Client: This site on the DUF3226 domain-containing protein from Phocaeicola plebeius mixes greasy side chains with charged groups and exposed backbone. How can a minibinder cover the former without stranding the latter away from water?

The target is: MTQIFIEARYEKTSEYVFLNTIIKELGFSATLQRINQELQSNGMQADGIFLFPNNTDDGIFENLLEKLMQKETHEQWLHCYSDYETCLGNHYLTPNLKGKLFTYISAQKTLSNTQRNKLGSGQWLFNDAQYWNLNAPELQPLKDFLCNNIS

The starting binder is: MEIRSLEELYEFLDNLGDDALVLQIPLEKDDGREVTVIIANDGDDIYLFYLDDDGARRLFKIRRRR

Modelled complex:
Amino acid sequence: MTQIFIEARYEKTSEYVFLNTIIKELGFSATLQRINQELQSNGMQADGIFLFPNNTDDGIFENLLEKLMQKETHEQWLHCYSDYETCLGNHYLTPNLKGKLFTYISAQKTLSNTQRNKLGSGQWLFNDAQYWNLNAPELQPLKDFLCNNIS
Amino acid sequence: MEIRSLEELYEFLDNLGDDALVLQIPLEKDDGREVTVIIANDGDDIYLFYLDDDGARRLFKIRRRR
């Protein structure tokens, strides 16, 4: 039987481990146990481990970001995007989660020229309340982890 | 690889790939200090930075298995 290993690269000087984890074959608990075993095998111990999106569910960083979209404000966009995915059906590949997030933010007419110039160059200001709900309950587990574990 | 200033941090973020995602999280610590954590995902790696009044520091680099 073949299991998918989730490998984390970390710098030894770091006190915390953060992972994107797609837990297809191991499940959350087994993945966490494997990470702890790898740390012990390398003579390391993390002060805390956070698995995206919320340290409980399967998923990745993009799953968290999707939950942060301002869904009431941009209900029309969400509806149109759902129709787009339905239209593609089984005949075409649908965008992955990162592609959905890019399409969401790229569609915003309210981006400043500075913000629009940053699209595709690796720096998005996701703290803008017009686009991202930083008070969403889905972000709270990450906020709690950061507040409790980083001096 | 060490980032010690906001200018170095923004230069690093500007040089991430075209499909990078960056999230900035304002936090309030128990002692009332406000700090910012920046999480960047460039498709292969996740970077996490901690910003306070003294500057920026990198917390972790984590690579997920493809």
């Amino acid at each position: 039987m073949t299991q998918i290993f989730i490998e984390a690269r970390y710098e030894k000087t770091s006190e915390y481990v953060f992972l994107n984890t797609i837990i297809k074959e191991l499940g959350f608990s087994a993945t966490l146990q494997r990470i702890n075993q790898e740390l012990q095998s390398n003579g390391m111990q993390a002060d805390g481990i956070f698995l995206f999106p919320n340290n409980t569910d399967d998923g990745i960083f993009e799953n968290l970001l999707e939950k942060l979209m301002q869904k009431e404000t941009h209900e029309q966009w969400l509806h149109c995007y759902s129709d787009y995915e339905t239209c593609l059906g089984n005949h075409y590949l649908t965008p992955n989660l990162k592609g959905k997030l890019f399409t969401y933010i790229s569609a915003q007419k309210t981006l400043s020229n500075t913000q629009r110039n940053k699209l595709g160059s690796g720096q998005w200001l996701f703290n803008d309340a017009q686009y991202w709900n930083l008070n969403a309950p889905e972000l709270q587990p990450l906020k709690d982890f950061l507040c409790n574990n980083i001096s | 690889m060490e980032i010690r200033s906001l200018e170095e941090l923004y230069e690093f973020l500007d040089n991430l790939g075209d499909d990078a995602l960056v999230l900035q999280i304002p936090l309030e610590k128990d002692d009332g200090r406000e700090v910012t954590v920046i999480i960047a995902n460039d498709g292969d790696d996740i970077y996490l930075f901690y910003l306070d009044d003294d500057g920026a520091r990198r917390l972790f680099k984590i690579r997920r298995r493809r």

Consultant: We can compare each step with the incumbent, the best design so far. All structures and effects on binding here come from computation, not measurement.

Client: What happens with binder edits L23A and E28D?

Consultant: They are strongly disfavored by the calculation, so the starting design stays. Binder L23 lies on the first strand against target F61, L65, L68 and F126, while E28 only grazes target C147. The variant has no reliable pose. Alanine plausibly leaves that hydrophobic patch underfilled, though the edits are not separated.

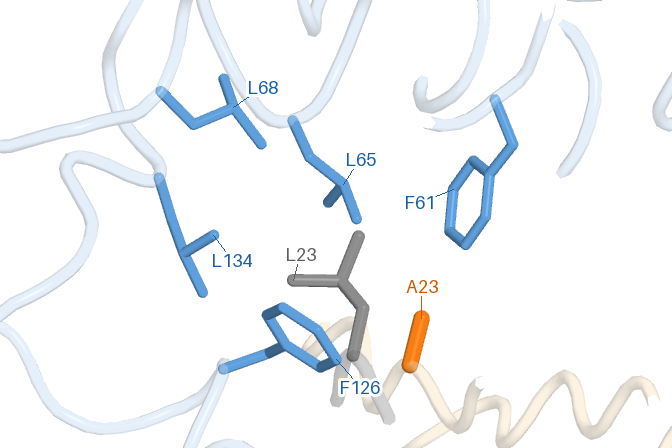
L23A is shown with target F61, L65, L68 and F126, with the old side chain gray, the new one orange and target residues blue. Dashes in these pictures mark polar contacts in a single prediction; the text goes by what most predictions agree on, which may be fewer bonds.

Client: And Q24E, on the same strand?

Consultant: It ranks better and becomes the incumbent. Glutamine rests against target N127; glutamate keeps that contact and adds a hydrogen bond, as suits a carboxylate beside an amide. The pose shifts, and binder A20 and V22 pair their backbones with target W124. That pairing may contribute to the gain.

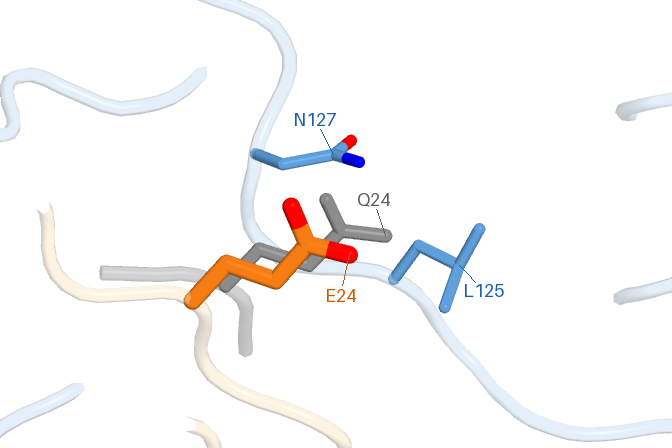
Q24E is shown with target L125 and N127.

Client: What about L21T, E24Q and L48F together?

Consultant: The combination underperforms in silico and is dropped. Binder L21 reaches target F61, E62, L65, K98, W124 and F126, but the smaller, more polar threonine keeps only L65 and W124. Q24 gives up the hydrogen bond to target N127, and backbone pairing with W124 goes too. On the third strand, binder residue 48 meets target F18 either way. The first two edits are the likelier causes.

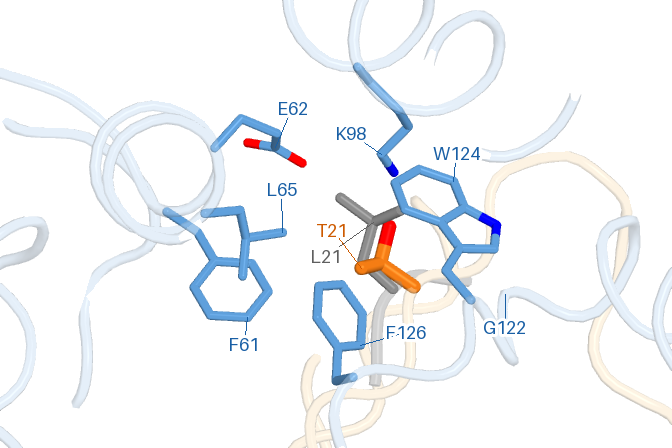
L21T is shown with target F61, E62, L65, K98, W124 and F126.

Client: How do D19Q and L21K fare?

Consultant: They give a much poorer predicted binder, and the incumbent stands. Binder D19, in a loop, hydrogen-bonds through its backbone to target K98 and G122. No trustworthy pose emerges for the variant. Lysine at 21 would bring a charge among hydrophobic residues and near target K98, a plausible problem, although D19Q may share the blame.

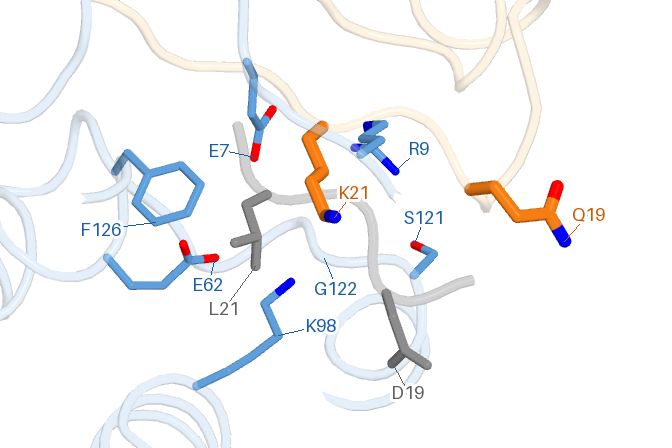
L21K and D19Q are shown with target E62, K98, G122 and F126.

Client: What do E24W and I46F do?

Consultant: Together they outperform the incumbent in silico, and both are carried forward. Tryptophan still touches target N127, without the hydrogen bond. On the third strand, binder I46 hardly reaches target N20, whereas phenylalanine meets Q3, F52 and F61. That aromatic packing may outweigh the lost backbone pairing with target W124, but neither edit is isolated.

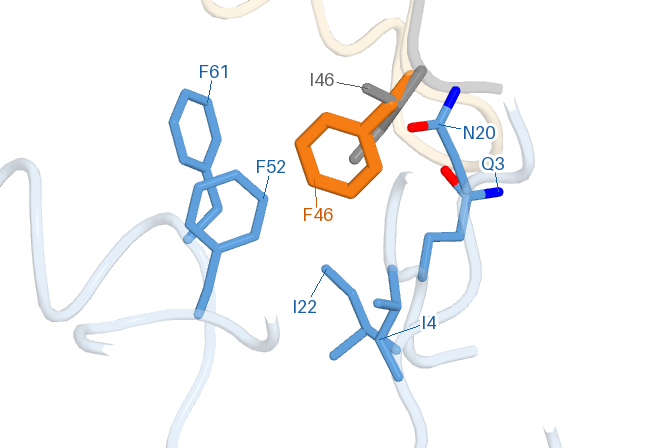
I46F is shown with target Q3, N20, F52 and F61.

Client: Suppose W24E is combined with I38V.

Consultant: That is favored by the calculation and makes the new incumbent. Where tryptophan merely leans on target N127, glutamate hydrogen-bonds to it and pairs its backbone with target F126. Binder residue 38, on the second strand, has no lasting target contact in either form. Glutamate is thus the likelier contributor, though valine could act through the fold.

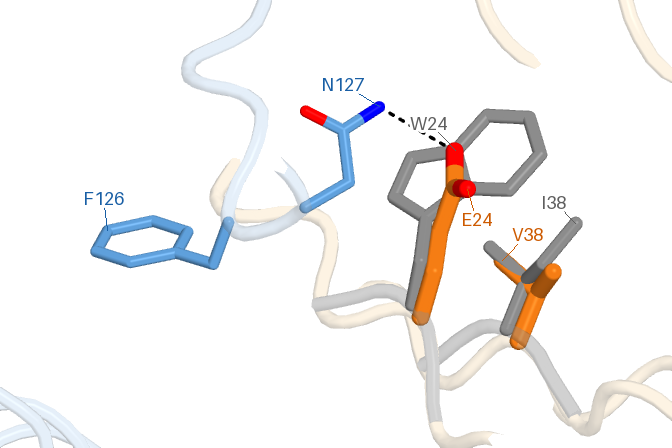
W24E and I38V are shown with target F126 and N127.

Client: How about R63P, on the fourth strand?

Consultant: It is predicted to be harmful and is not kept. Arginine has no persistent target contact here, and proline just brushes target L19. The pose moves, and distant hydrogen bonds to target G122 and Q123 disappear. Proline lacks a backbone NH and may distort the strand; local contacts alone do not explain the result.

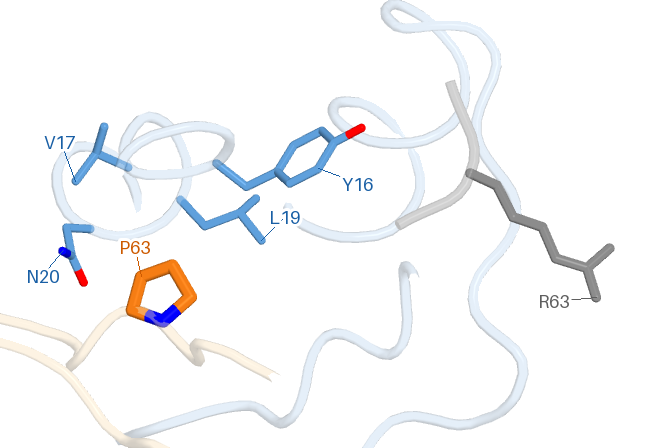
R63P is shown with target V17, L19 and N20, with the old binder laid onto the new pose.

Client: What is the effect of F46H?

Consultant: The variant ranks worse, so phenylalanine stays. In the incumbent, binder F46 contacts target F18, L19, N20, F52 and F61. Histidine retains the aromatic neighbors but loses L19 and N20. Its smaller, more polar ring probably suits this largely hydrophobic surface less well.

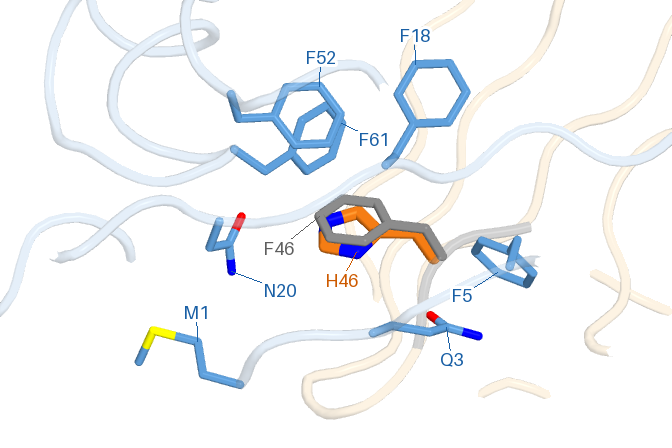
F46H is shown with target F18, N20, F52 and F61.

Client: And L27T with K61E?

Consultant: The calculation heavily disfavors the pair, and it is discarded. Binder L27, on the first strand, lies against target K143, L146 and C147; binder K61 makes no consistent target contact. The variant cannot be placed with confidence. I suspect threonine is too short and polar for that helical surface, but the charge reversal could also matter.

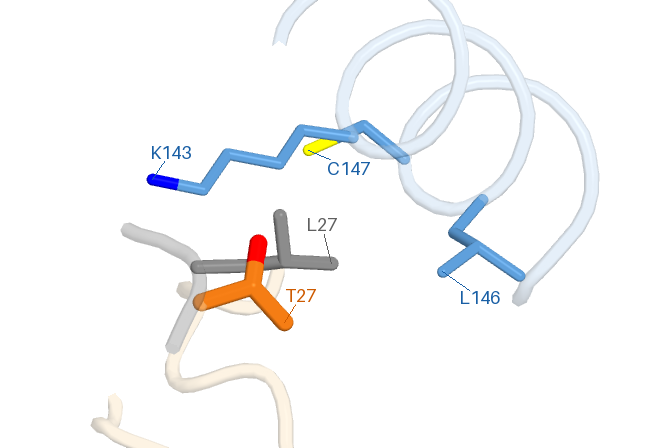
L27T is shown with target K143, L146 and C147.

Client: What comes of Y50K, R58F and I62S?

Consultant: They make a better predicted binder, and all enter the incumbent. Lysine at 50 preserves tyrosine's contact with target I150. On the fourth strand, binder residues 58 and 62 previously have no stable partners. Now F58 meets target R9, and S62 touches target F18 and hydrogen-bonds to the backbone of target L19. Engaging this strand may explain the gain, but the pose also shifts, and no single edit can be credited.

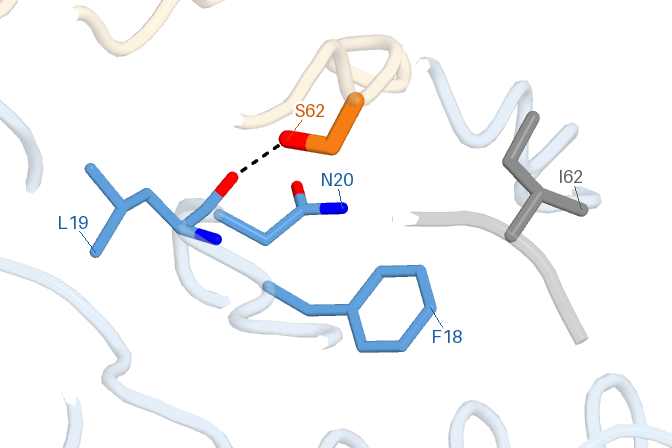
I62S is shown with target F18, L19 and N20, with the old binder laid onto the new pose.

Client: What about L23V with L59E?

Consultant: These underperform in silico, leaving the incumbent in place. Valine at 23 keeps leucine's partners, target F61, L65 and F126. On the fourth strand, binder L59 touches target I150, and glutamate loses that contact. Uncovering I150 is the more visible cost, although valine might also fill its space less snugly.

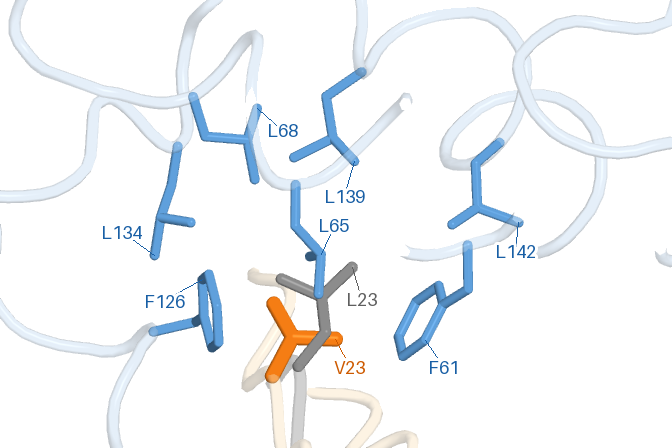
L23V is shown with target F61, L65 and F126.

Client: And K50E by itself?

Consultant: It ranks worse, and lysine is retained. Binder K50 lies along target I150, whereas glutamate only skims I150 and S151. Binder K29 also loses its hydrogen bonds to the backbone of target C147 and I150. Glutamate offers less nonpolar surface than lysine or tyrosine, and its charge may be unwelcome near the end of the target chain.

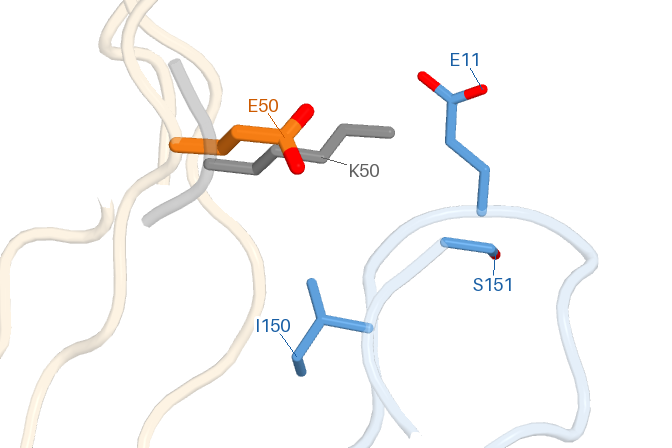
K50E is shown with target E11, I150 and S151.

Client: How does A20G with F46L compare?

Consultant: It is a poorer predicted binder, so neither edit survives. Binder A20 pairs its backbone with target W124; with glycine that bond goes, as does binder V22's pairing with target W124 and F126. Leucine at 46 keeps target F52 and gains I4, but loses L19, N20 and F61. A floppier strand and reduced aromatic packing could both contribute.

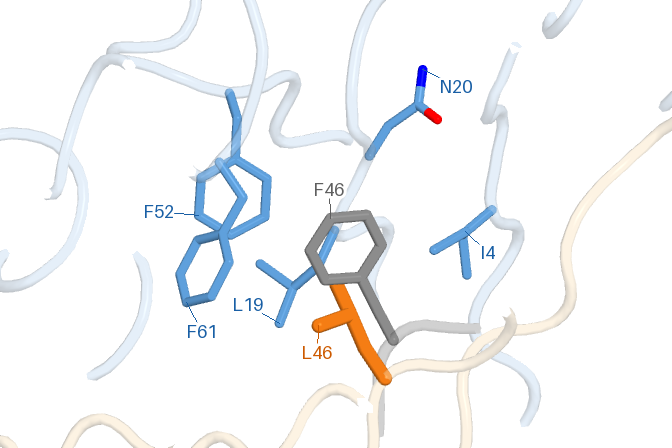
F46L is shown with target I4, L19, N20, F52 and F61.

Client: What happens with L23K and R57L?

Consultant: The pair ranks far worse and is set aside. Binder L23 sits against target F61, L65 and F126, while R57, on the fourth strand, scarcely meets target E11. The variant's placement is too uncertain to read. Burying lysine's charge in that hydrophobic patch is the likely difficulty, though R57L is not assessed alone.

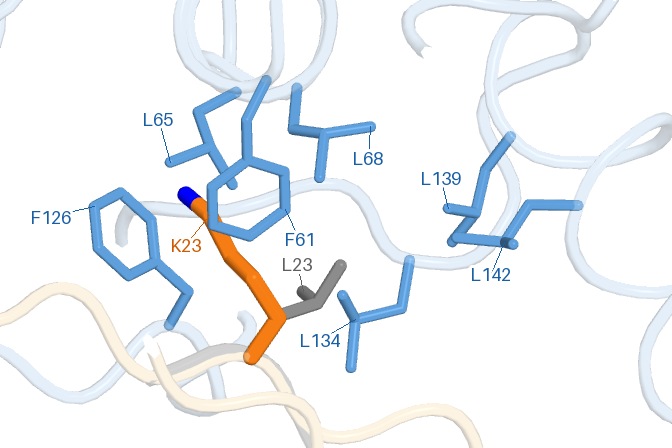
L23K is shown with target F61, L65 and F126, with the variant laid onto the earlier design's pose.

Client: And D45F with R65L?

Consultant: They are predicted to be helpful and join the incumbent. Binder R65, in the terminal loop, sits near the like-charged target R34. Leucine instead contacts target N20, I23 and I35, and its backbone hydrogen-bonds to N20 and T21. Binder residue 45 goes from no regular contact to a glancing one with target E7. Trading repulsion for hydrophobic packing at 65 seems the main benefit, though the edits come together.

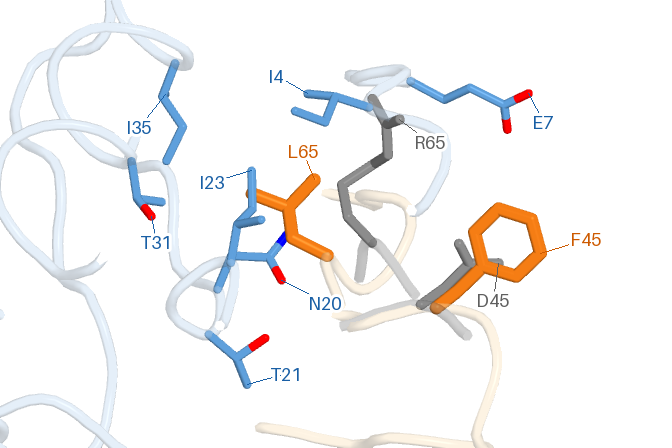
R65L and D45F are shown with target E7, N20, T21, I23 and I35.

Client: What do V22P and L27H do?

Consultant: They underperform badly in silico, and the incumbent holds. Binder V22 pairs its backbone with target W124 and F126. Proline loses that pairing and lies against target F126, N127 and L134. Histidine at 27 abandons leucine's partners, target K143, L146 and C147, for hydrogen bonds to the backbone of I150 and S151. The first strand appears to slide out of register, and either edit could be responsible.

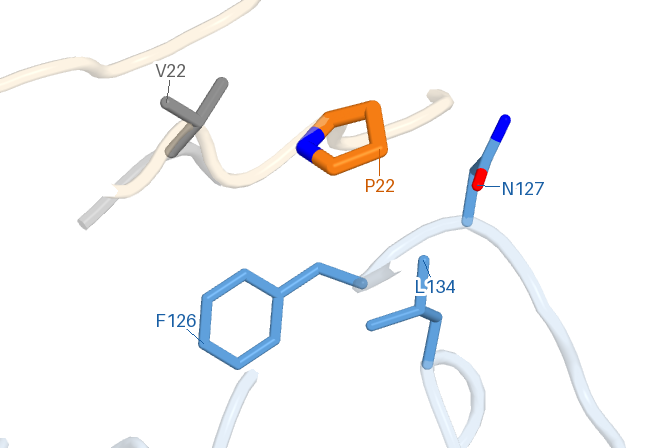
V22P is shown with target F126, N127 and L134, with the old binder laid onto the new pose.

Client: Which design comes out best overall?

Consultant: The one carrying Q24E, I38V, D45F, I46F, Y50K, R58F, I62S and R65L. It is a far better predicted binder than the start, with a confidently modelled interface.

Its sequence is: MEIRSLEELYEFLDNLGDDALVLEIPLEKDDGREVTVVIANDGDFFYLFKLDDDGARFLFKSRRLR

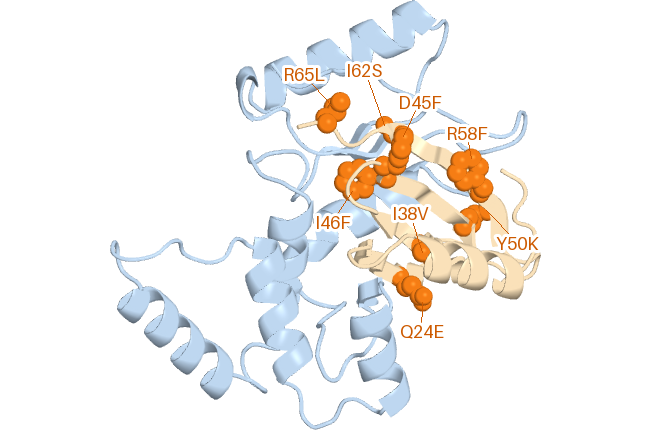
The final complex shows the target in pale blue and the binder in pale orange, with side chains that differ from the start as orange spheres.

Client: So what does this target want from a binder?

Consultant: The predictions favor a first strand whose backbone, at binder A20 and V22, pairs with target W124 and F126. Along it, they favor hydrophobic side chains: binder L21 and L23 against target F61, L65 and F126, and I25 and L27 against the helix bearing target K143. Glutamate at 24 suits target N127, and phenylalanine at 46 suits target F52 and F61 better than histidine does.

At the edges, the favored design covers target I150 with binder K50 and L59, and K50 also forms a salt bridge with target E15. Binder S62 hydrogen-bonds to target N20, while binder L65 meets target I23 and I35.

The predictions argue against glutamate at 50 and proline at 63. With less certainty, because these edits come in combinations, they also discourage small or polar replacements for the leucines at 21, 23 and 27, a charge at 59, and glycine or proline where the first strand pairs with the target.